Q: The target is the DUF6504 domain-containing protein from an Anaerolineae bacterium.

Target sequence: MPTTIFQLITVELPVGAGHDALPAAFWWHGRRYEIAGYGRRWQDEDESWQHLLAQTRAGDTVELRRHGQTGEWQLARAWWQDAAV

Starting antibody Fv, with heavy (HC) and light (LC) chains each numbered sequentially: VH: DVQLQESGPSLVKPSQTLSLTCSVTGDSITSDPWSWIRKFPGNRLEYMGFVTSGGGTYYNPSLKSRISITRDTSKNQYYLDLNSVTTEDTATYYCANDFLEYWGQGTLVTVSA VL: DIVLTQSPATLSVTPGNSVSLSCRASQSILGFLHWYQQKSHESPRLLIKYANSLDSGIPSRFSGSGSGTDFTLSINSVETEDFGMYFCQQDSSLHQTFGGGTKLEIK

Here is the predicted structure of the unmutated complex.
């Protein structure tokens, strides 16, 4: 089961990338999460949110979303790596 | 807790439209997206597509000309319409939540003359 | 399409023994690979999310490993309730696909 978050984040874009580029990293609660790769992407019909699955270098999977009008990013959900496993 | 239940006819004639309803309880269907999956005889599973609360859709390319997935947020239901069915569309149909964590019980639909 | 090839098609095991089930992707899907169990007359049950994350309420005898193209579901000390079909599934793209399944049966 994922952790439900839906909180604003700051993203880092690749050097020289346009505003439509996918994030290279994001910051949440003072921690930096480097993105190792991307999964599926989808959007709402009204284009209010554009969604992205990403996997961090540490092996976590997150759903990120970008608001189509404001350009703001959120961390929507996370499947954190279970260190006890 | 989220629960999903499929309903609709169990027998459909070739060339007709297969229409199914998924009723969702324990969560609003505004928690996107909501999916349809089918399982053919012989245990082959096929992802059919999804609908979001905002009305965005994705359809499996093999079905794109025949499939429609819609919703009614006031009834907390979403729907599958599959046009022009053949006997090859005989399968057990499942509705499921985003990320395929909760599945309905499944409903067998047989396409036969 | 991203093809998921599961092997073996059928695996016979005596309860108490351990098994491993294979899923191979036709191209890299990173860790976007999931495992499901389906018993006769039941709906699929999520076991493992994102290659190695055990879903809530799933017994610890189940574990997953792999990244990229080769993935494994392991069951330590198989119990009688574990017999049934096992499917892998990927969502690295919107065109999600399932493997052909492995039937786990009593020897």
């Amino acid at each position: 089961m994922p952790t439900t978050i839906f909180q604003l984040i700051t993203v880092e874009l690749p050097v020289g990338a346009g505003h439509d580029a996918l994030p290279a990293a994001f910051w949440w609660h003072g921690r930096r999460y480097e993105i190792a790769g991307y999964g599926r992407r989808w959007q709402d019909e009204d284009e209010s949110w554009q969604h992205l699955l990403a996997q961090t270098r540490a092996g976590d999977t997150v759903e990120l979303r970008r608001h189509g009008q404001t350009g703001e990013w959120q961390l929507a959900r996370a499947w954190w790596q279970d260190a006890a496993v | 807790d989220v629960q999903l239940q499929e309903s609709g006819p169990s027998l459909v004639k070739p060339s007709q439209t297969l229409s199914l309803t998924c009723s969702v309880t324990g969560d609003s269907i505004t928690s996107d997206p909501w999916s349809w999956i089918r399982k053919f005889p012989g245990n082959r599973l096929e992802y059919m597509g999804f609908v979001t609360s905002g009305g965005g859709t994705y359809y499996n390319p093999s079905l794109k000309s025949r499939i429609s997935i819609t919703r009614d947020t006031s009834k907390n239901q979403y729907y599958l319409d599959l046009n022009s069915v053949t006997t090859e569309d005989t399968a057990t149909y499942y509705c499921a939540n985003d990320f395929l964590e909760y599945w309905g019980q499944g409903t067998l639909v047989t396409v036969s003359a | 399409d991203i093809v998921l090839t599961q092997s073996p098609a059928t695996l016979s095991v005596t309860p108490g023994n351990s098994v491993s089930l294979s899923c191979r992707a036709s191209q890299s899907i990173l860790g976007f690979l999931h495992w499901y169990q389906q018993k006769s007359h039941e709906s699929p049950r999520l076991l493992i999310k994102y290659a190695n994350s055990l879903d809530s309420g799933i017994p610890s005898r189940f574990s997953g490993s792999g990244s990229g193209t080769d993935f494994t579901l392991s069951i330590n000390s198989v119990e009688t309730e574990d017999f049934g079909m096992y499917f892998c599934q990927q969502d690295s793209s919107l065109h999600q696909t399932f493997g052909g399944g492995t039937k786990l049966e009593i020897k």

A: The structures and binding effects here are model predictions, and experiments might show something different.

Q: What happens with LC F32P and LC L94I?

A: Predicted affinity is far lower, and the variant has no reliable pose. In the starting design, LC F32 in CDR-L1 lies against target Y38, G39, L53, A54 and Q55, while LC L94 in CDR-L3 rests on target R40. Proline removes a broad ring and constrains the backbone, and isoleucine moves a branch closer to the main chain. Either could spoil the fit.

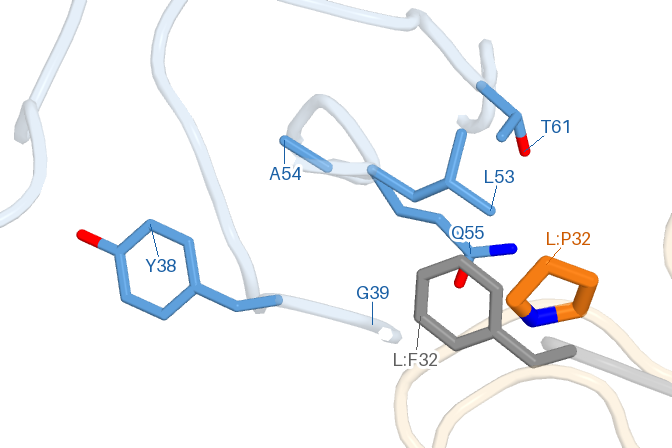
LC F32P overlaid on the earlier pose near target Y38, L53 and Q55, with the old side chain gray, the new one orange and target residues blue. Throughout, dashed lines are the polar contacts of just the one model drawn; the text counts only contacts that most of the models share.

Q: How about LC F32H with LC S92Q?

A: This pair scores far below the starting design, with no dependable pose. Histidine is smaller and more polar than phenylalanine, so it may cover the patch around target L53 poorly. LC S92 makes a backbone-to-backbone hydrogen bond with target R40, which glutamine could keep only if its longer side chain fits.

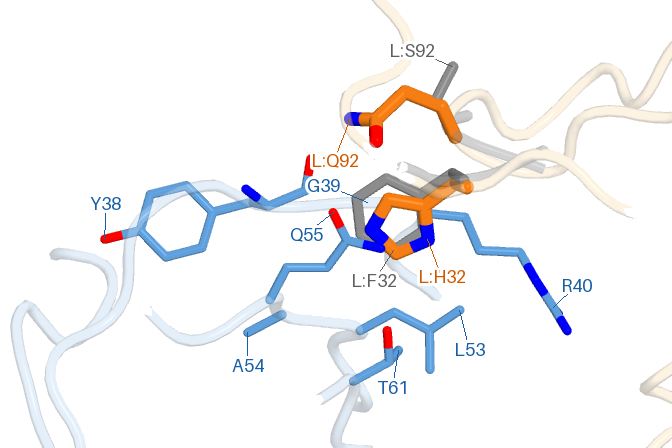
LC F32H and LC S92Q overlaid on the earlier pose near target R40, L53 and Q55.

Q: And HC D32F with LC L30Q?

A: They are expected to hurt greatly, leaving the pose uncertain. HC D32 in CDR-H1 sits near the like charge of target D44. Phenylalanine removes that repulsion but adds considerable bulk, while glutamine makes the LC L30 contact with target G37 more polar. The two effects cannot be separated.

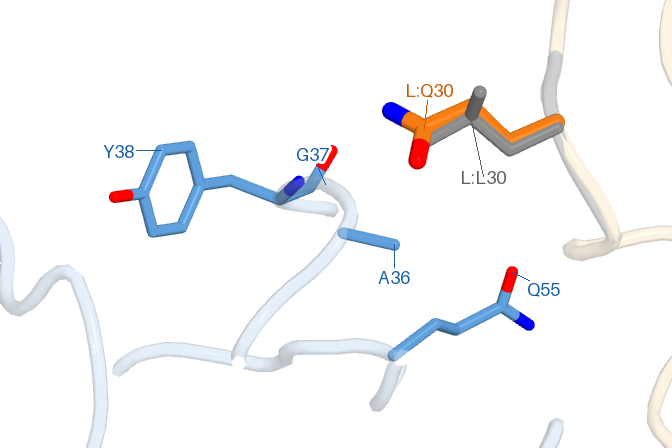
LC L30Q overlaid on the earlier pose near target A36, G37 and Y38.

Q: What does HC G55Y do alongside LC F32H?

A: The combination is predicted to weaken binding severely, and no convincing pose emerges. HC G55 in CDR-H2 only grazes target E45, and tyrosine may crowd or stiffen that loop. LC F32H has now appeared in large losses with different partners, which casts suspicion on it.

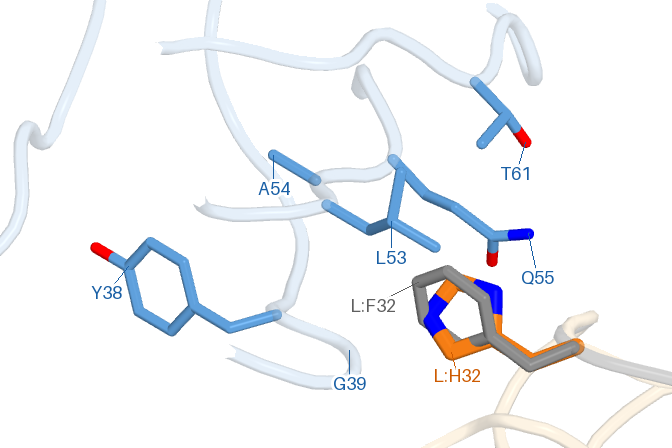
LC F32H overlaid on the earlier pose near target G39, L53 and Q55.

Q: What about HC Y102F and LC L30F?

A: Predicted affinity is about the same, so the starting design remains the running best. HC F102 in CDR-H3 contacts target M1 as tyrosine did, suggesting the hydroxyl is dispensable. LC F30 keeps leucine's contact with target G37, so a larger nonpolar group seems to fit. Elsewhere, HC D98 loses its salt bridge to target R77.

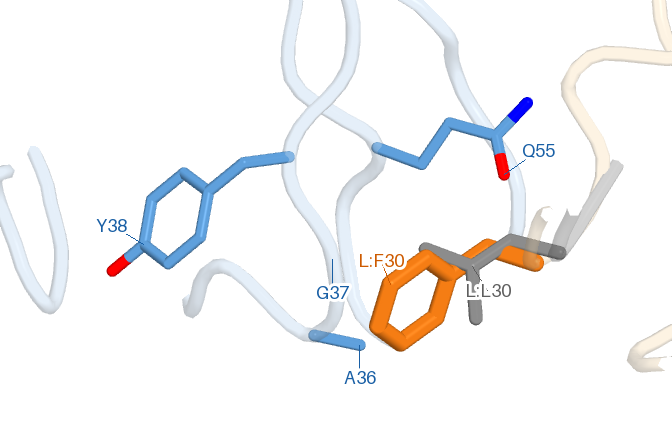
LC L30F beside target A36, G37, Y38 and Q55.

Q: How do HC D32T and HC Y102E fare?

A: They score roughly level with the running best and are not kept. Threonine removes the negative charge near target D44 and brushes target W42, E63 and R77. HC S31 now contacts target D44, the HC G54 backbone hydrogen bonds to it, and LC D91 nestles against target R40. However, HC E102 gives up the contact with target M1, and HC D98 loses its bridge to target R77. Gains and losses may cancel.

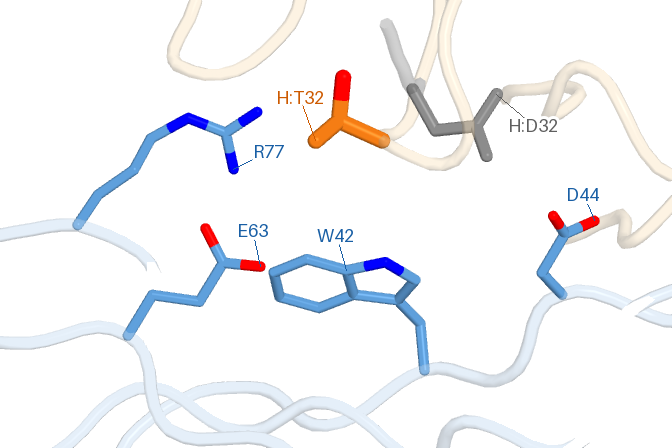
HC D32T among target W42, D44, E63 and R77.

Q: What comes of HC S31N with LC G31S?

A: These substitutions are predicted to strengthen binding, and both are carried forward in a new running best. HC S31 had no persistent contact, whereas the longer asparagine just reaches target R77. LC S31 keeps glycine's backbone hydrogen bond to target Q55 and may steady the loop. HC D98 loses its bridge to target R77, but HC D32 now forms one, a plausible use for a charge previously noted for repulsion. Neither substitution can be credited alone.

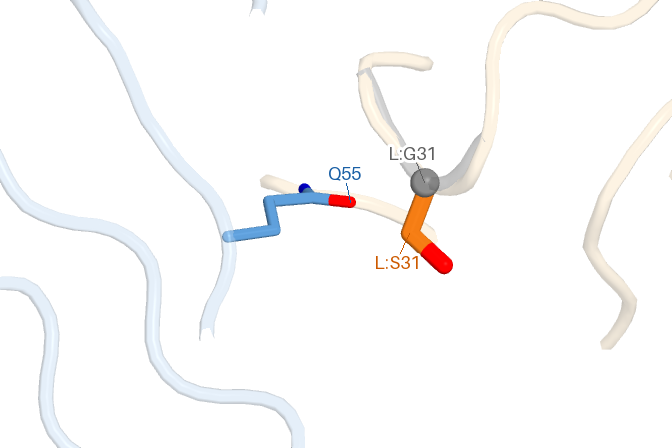
LC G31S beside target Q55.

Q: From there, what about HC D98I and LC S31T?

A: The variant falls far below the running best and cannot be placed confidently. HC D98 in CDR-H3 forms a salt bridge with target R40, which isoleucine cannot do, making it a likely cause. Threonine's extra methyl group could also disturb the LC S31 backbone bond to target Q55.

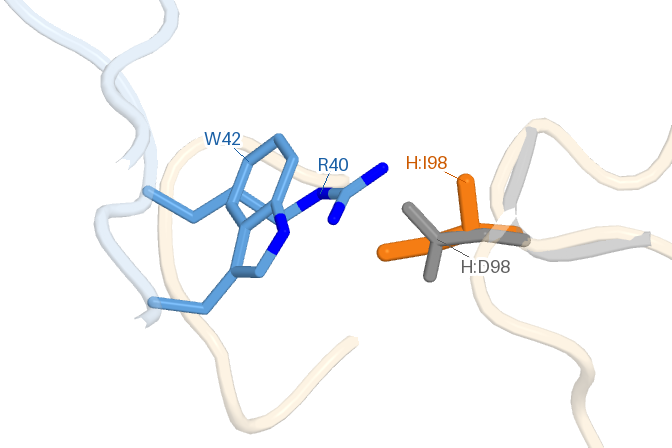
HC D98I overlaid on the earlier pose near target R40 and W42.

Q: And LC S31D with LC S53F?

A: A large drop in affinity is predicted, with no trustworthy pose. Aspartate brings a charge beside the backbone bond to target Q55, where neutral glycine and serine both fit. LC S53 in CDR-L2 only skims target Q81, and phenylalanine may be too bulky there.

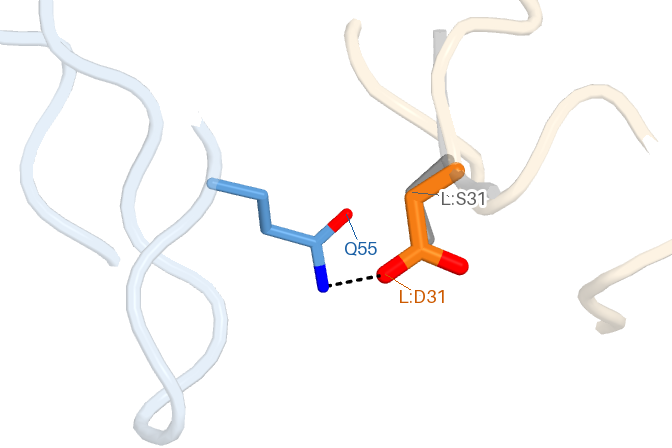
LC S31D beside target Q55.

Q: What is the effect of HC G56S with LC F32H?

A: It is expected to hurt badly, and the pose is unresolved. HC G56 in CDR-H2 lightly touches target Q43, D44 and E45, and serine adds little bulk. The recurring histidine is the stronger suspect, since it replaces the nonpolar ring lying across target Y38, G39 and L53.

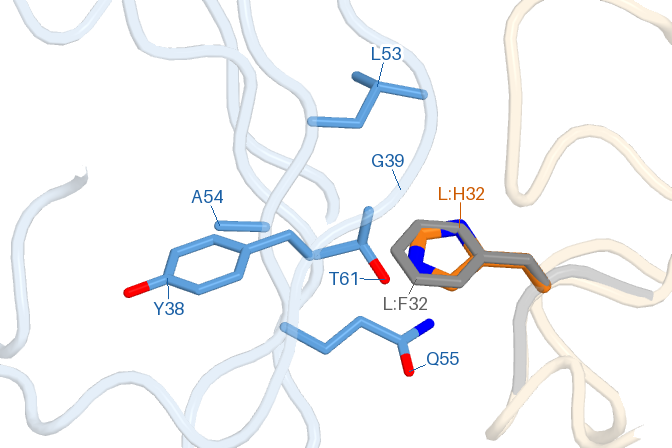
LC F32H overlaid on the earlier pose near target Y38, G39 and L53.

Q: How does HC D32E pair with LC S31D?

A: Predicted affinity is much lower, again without a settled pose. Glutamate keeps the charge HC D32 offers target R77, but its extra length may misalign the salt bridge. LC S31D also featured in an earlier large loss, so an unwelcome charge near target Q55 could explain both.

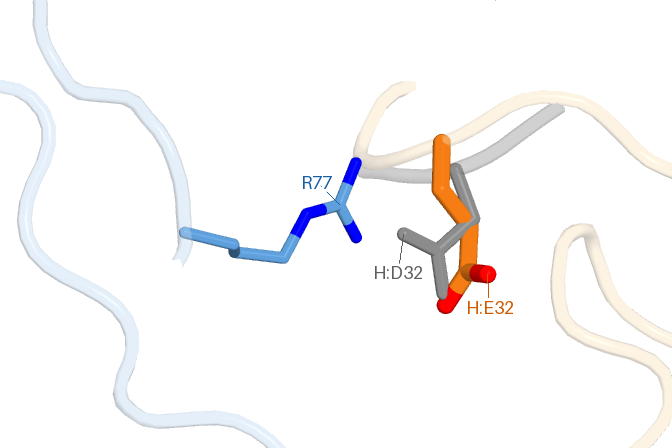
HC D32E overlaid on the earlier pose near target R77.

Q: What about LC F32Y and LC Y50N?

A: Together they score far below the running best, and their placement is unreliable. Tyrosine adds a hydroxyl that may not fit the patch LC F32 covers. LC Y50 in CDR-L2 leans against target T61 and W79, and small, polar asparagine cannot supply the same flat surface.

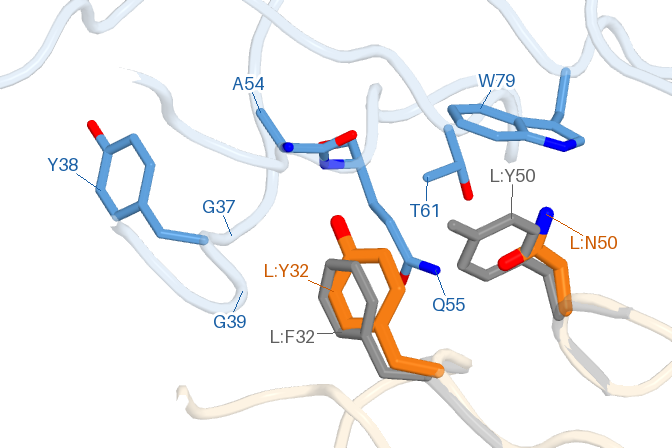
LC F32Y and LC Y50N overlaid on the earlier pose near target Q55, T61 and W79.

Q: And LC F32Y with HC Y102V?

A: This is predicted to weaken binding sharply, with no firm pose. Valine shortens the side chain that meets target M1, but an earlier variant lost that contact without an overall penalty. That points tentatively to LC F32Y: even an added hydroxyl may be too much near target L53 and Q55.

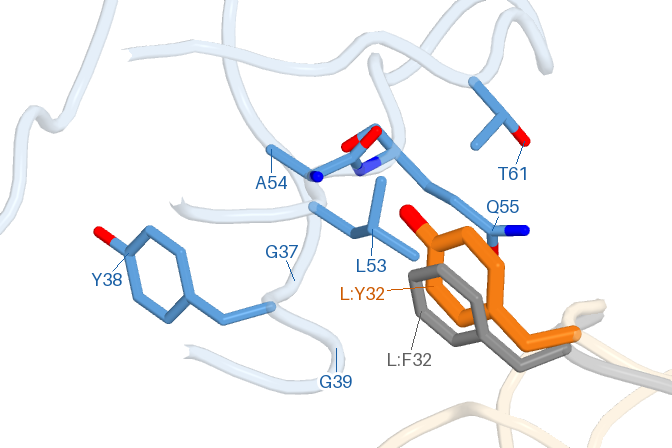
LC F32Y overlaid on the earlier pose near target Y38, L53 and Q55.

Q: What follows from HC F99L and LC Y50G?

A: They are expected to hurt heavily, and the binder's position becomes uncertain. HC F99 in CDR-H3 presses against target L53, R77 and W79, and leucine stays nonpolar but lacks the flat face. Glycine removes the LC Y50 ring altogether. Target W79 thus loses aromatic partners from both chains, a plausible reason for the drop.

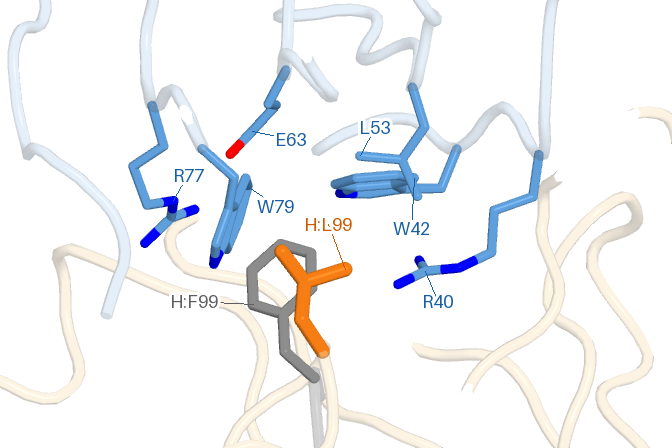
HC F99L among target R40, W42, L53, R77 and W79.

Q: How about HC G56N with LC Y50L?

A: The variant scores well below the running best, a large loss with no credible pose. Asparagine adds a polar group near target Q43, D44 and E45, with unknown effect. Leucine keeps LC position 50 hydrophobic, but target T61 and W79 may need an aromatic ring, as the asparagine and glycine variants there also suggest.

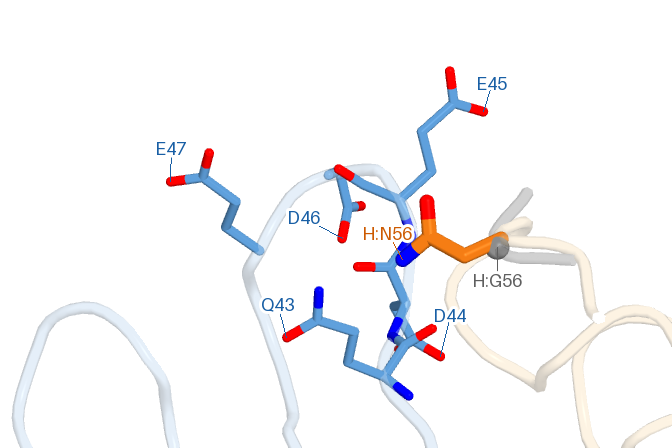
HC G56N overlaid on the earlier pose near target Q43, D44 and E45.

Q: What do HC G56R and LC H95T do?

A: Predicted affinity is higher, and this becomes the running best. Where glycine made only glancing contact, HC R56 lies along target Q43 and D44, and its positive charge should suit this acidic loop. HC T52 and HC Y58 gain contact with target W42, and HC Y58 hydrogen bonds to the backbone of target Q43, although HC F99 loses touch with target L53. Neither histidine nor threonine at LC 95 contacts the target steadily. Arginine is therefore the likelier contributor, though an indirect effect of threonine remains possible.

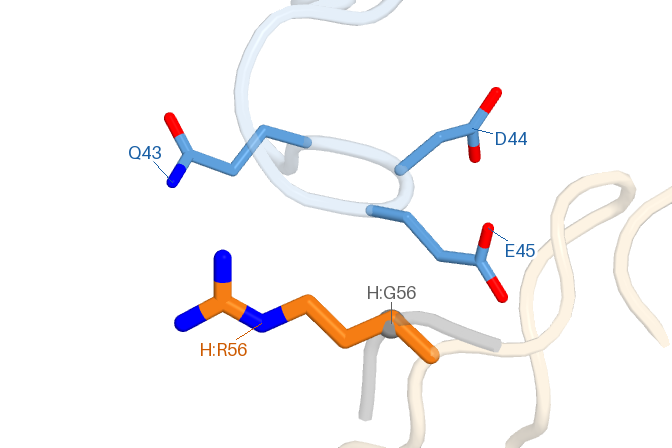
HC G56R beside target Q43, D44 and E45.

Q: Which design is best overall?

A: The one carrying HC S31N, HC G56R, LC G31S and LC H95T. Its predicted binding is far better than the start's, with moderate confidence in the interface.

Final sequences: VH: DVQLQESGPSLVKPSQTLSLTCSVTGDSITNDPWSWIRKFPGNRLEYMGFVTSGGRTYYNPSLKSRISITRDTSKNQYYLDLNSVTTEDTATYYCANDFLEYWGQGTLVTVSA VL: DIVLTQSPATLSVTPGNSVSLSCRASQSILSFLHWYQQKSHESPRLLIKYANSLDSGIPSRFSGSGSGTDFTLSINSVETEDFGMYFCQQDSSLTQTFGGGTKLEIK

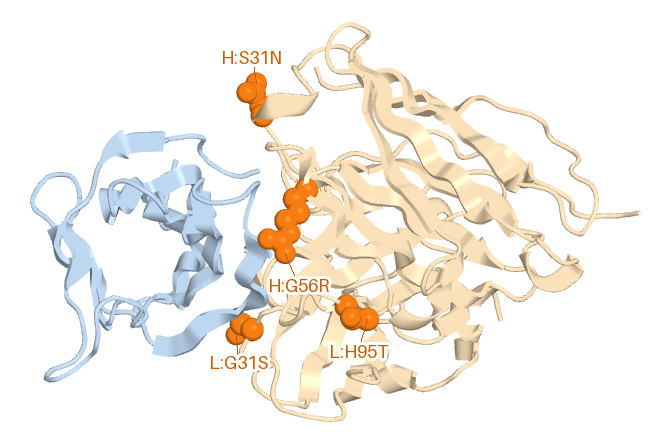
The final complex, with the target pale blue, the binder pale orange and side chains differing from the start as orange spheres.

Q: What does this target want from a binder?

A: The predictions favor aromatic rings against its strands: phenylalanine at LC 32 over target Y38, G39 and L53, LC Y50 and HC F99 against target W79, and HC F50 and HC Y58 against target W42. They favor acidic partners for its arginines, with HC D98 and LC D91 at target R40 and HC D32 at target R77.

Around that core, they favor asparagine at HC 31 near target R77, arginine at HC 56 near target D44, and a small neutral residue at LC 31. The backbone bonds from LC S31 to target Q55 and LC S92 to target R40 persist in the best design. HC 102 and LC 30 allow some variation.

The predictions argue against replacing LC F32, even with tyrosine, removing the rings at LC 50 or HC 99, neutralizing HC D98, or putting aspartate or threonine at LC 31. Because every substitution came with a partner, these are inferences, best supported where a pattern repeats, as at LC 32 and LC 50.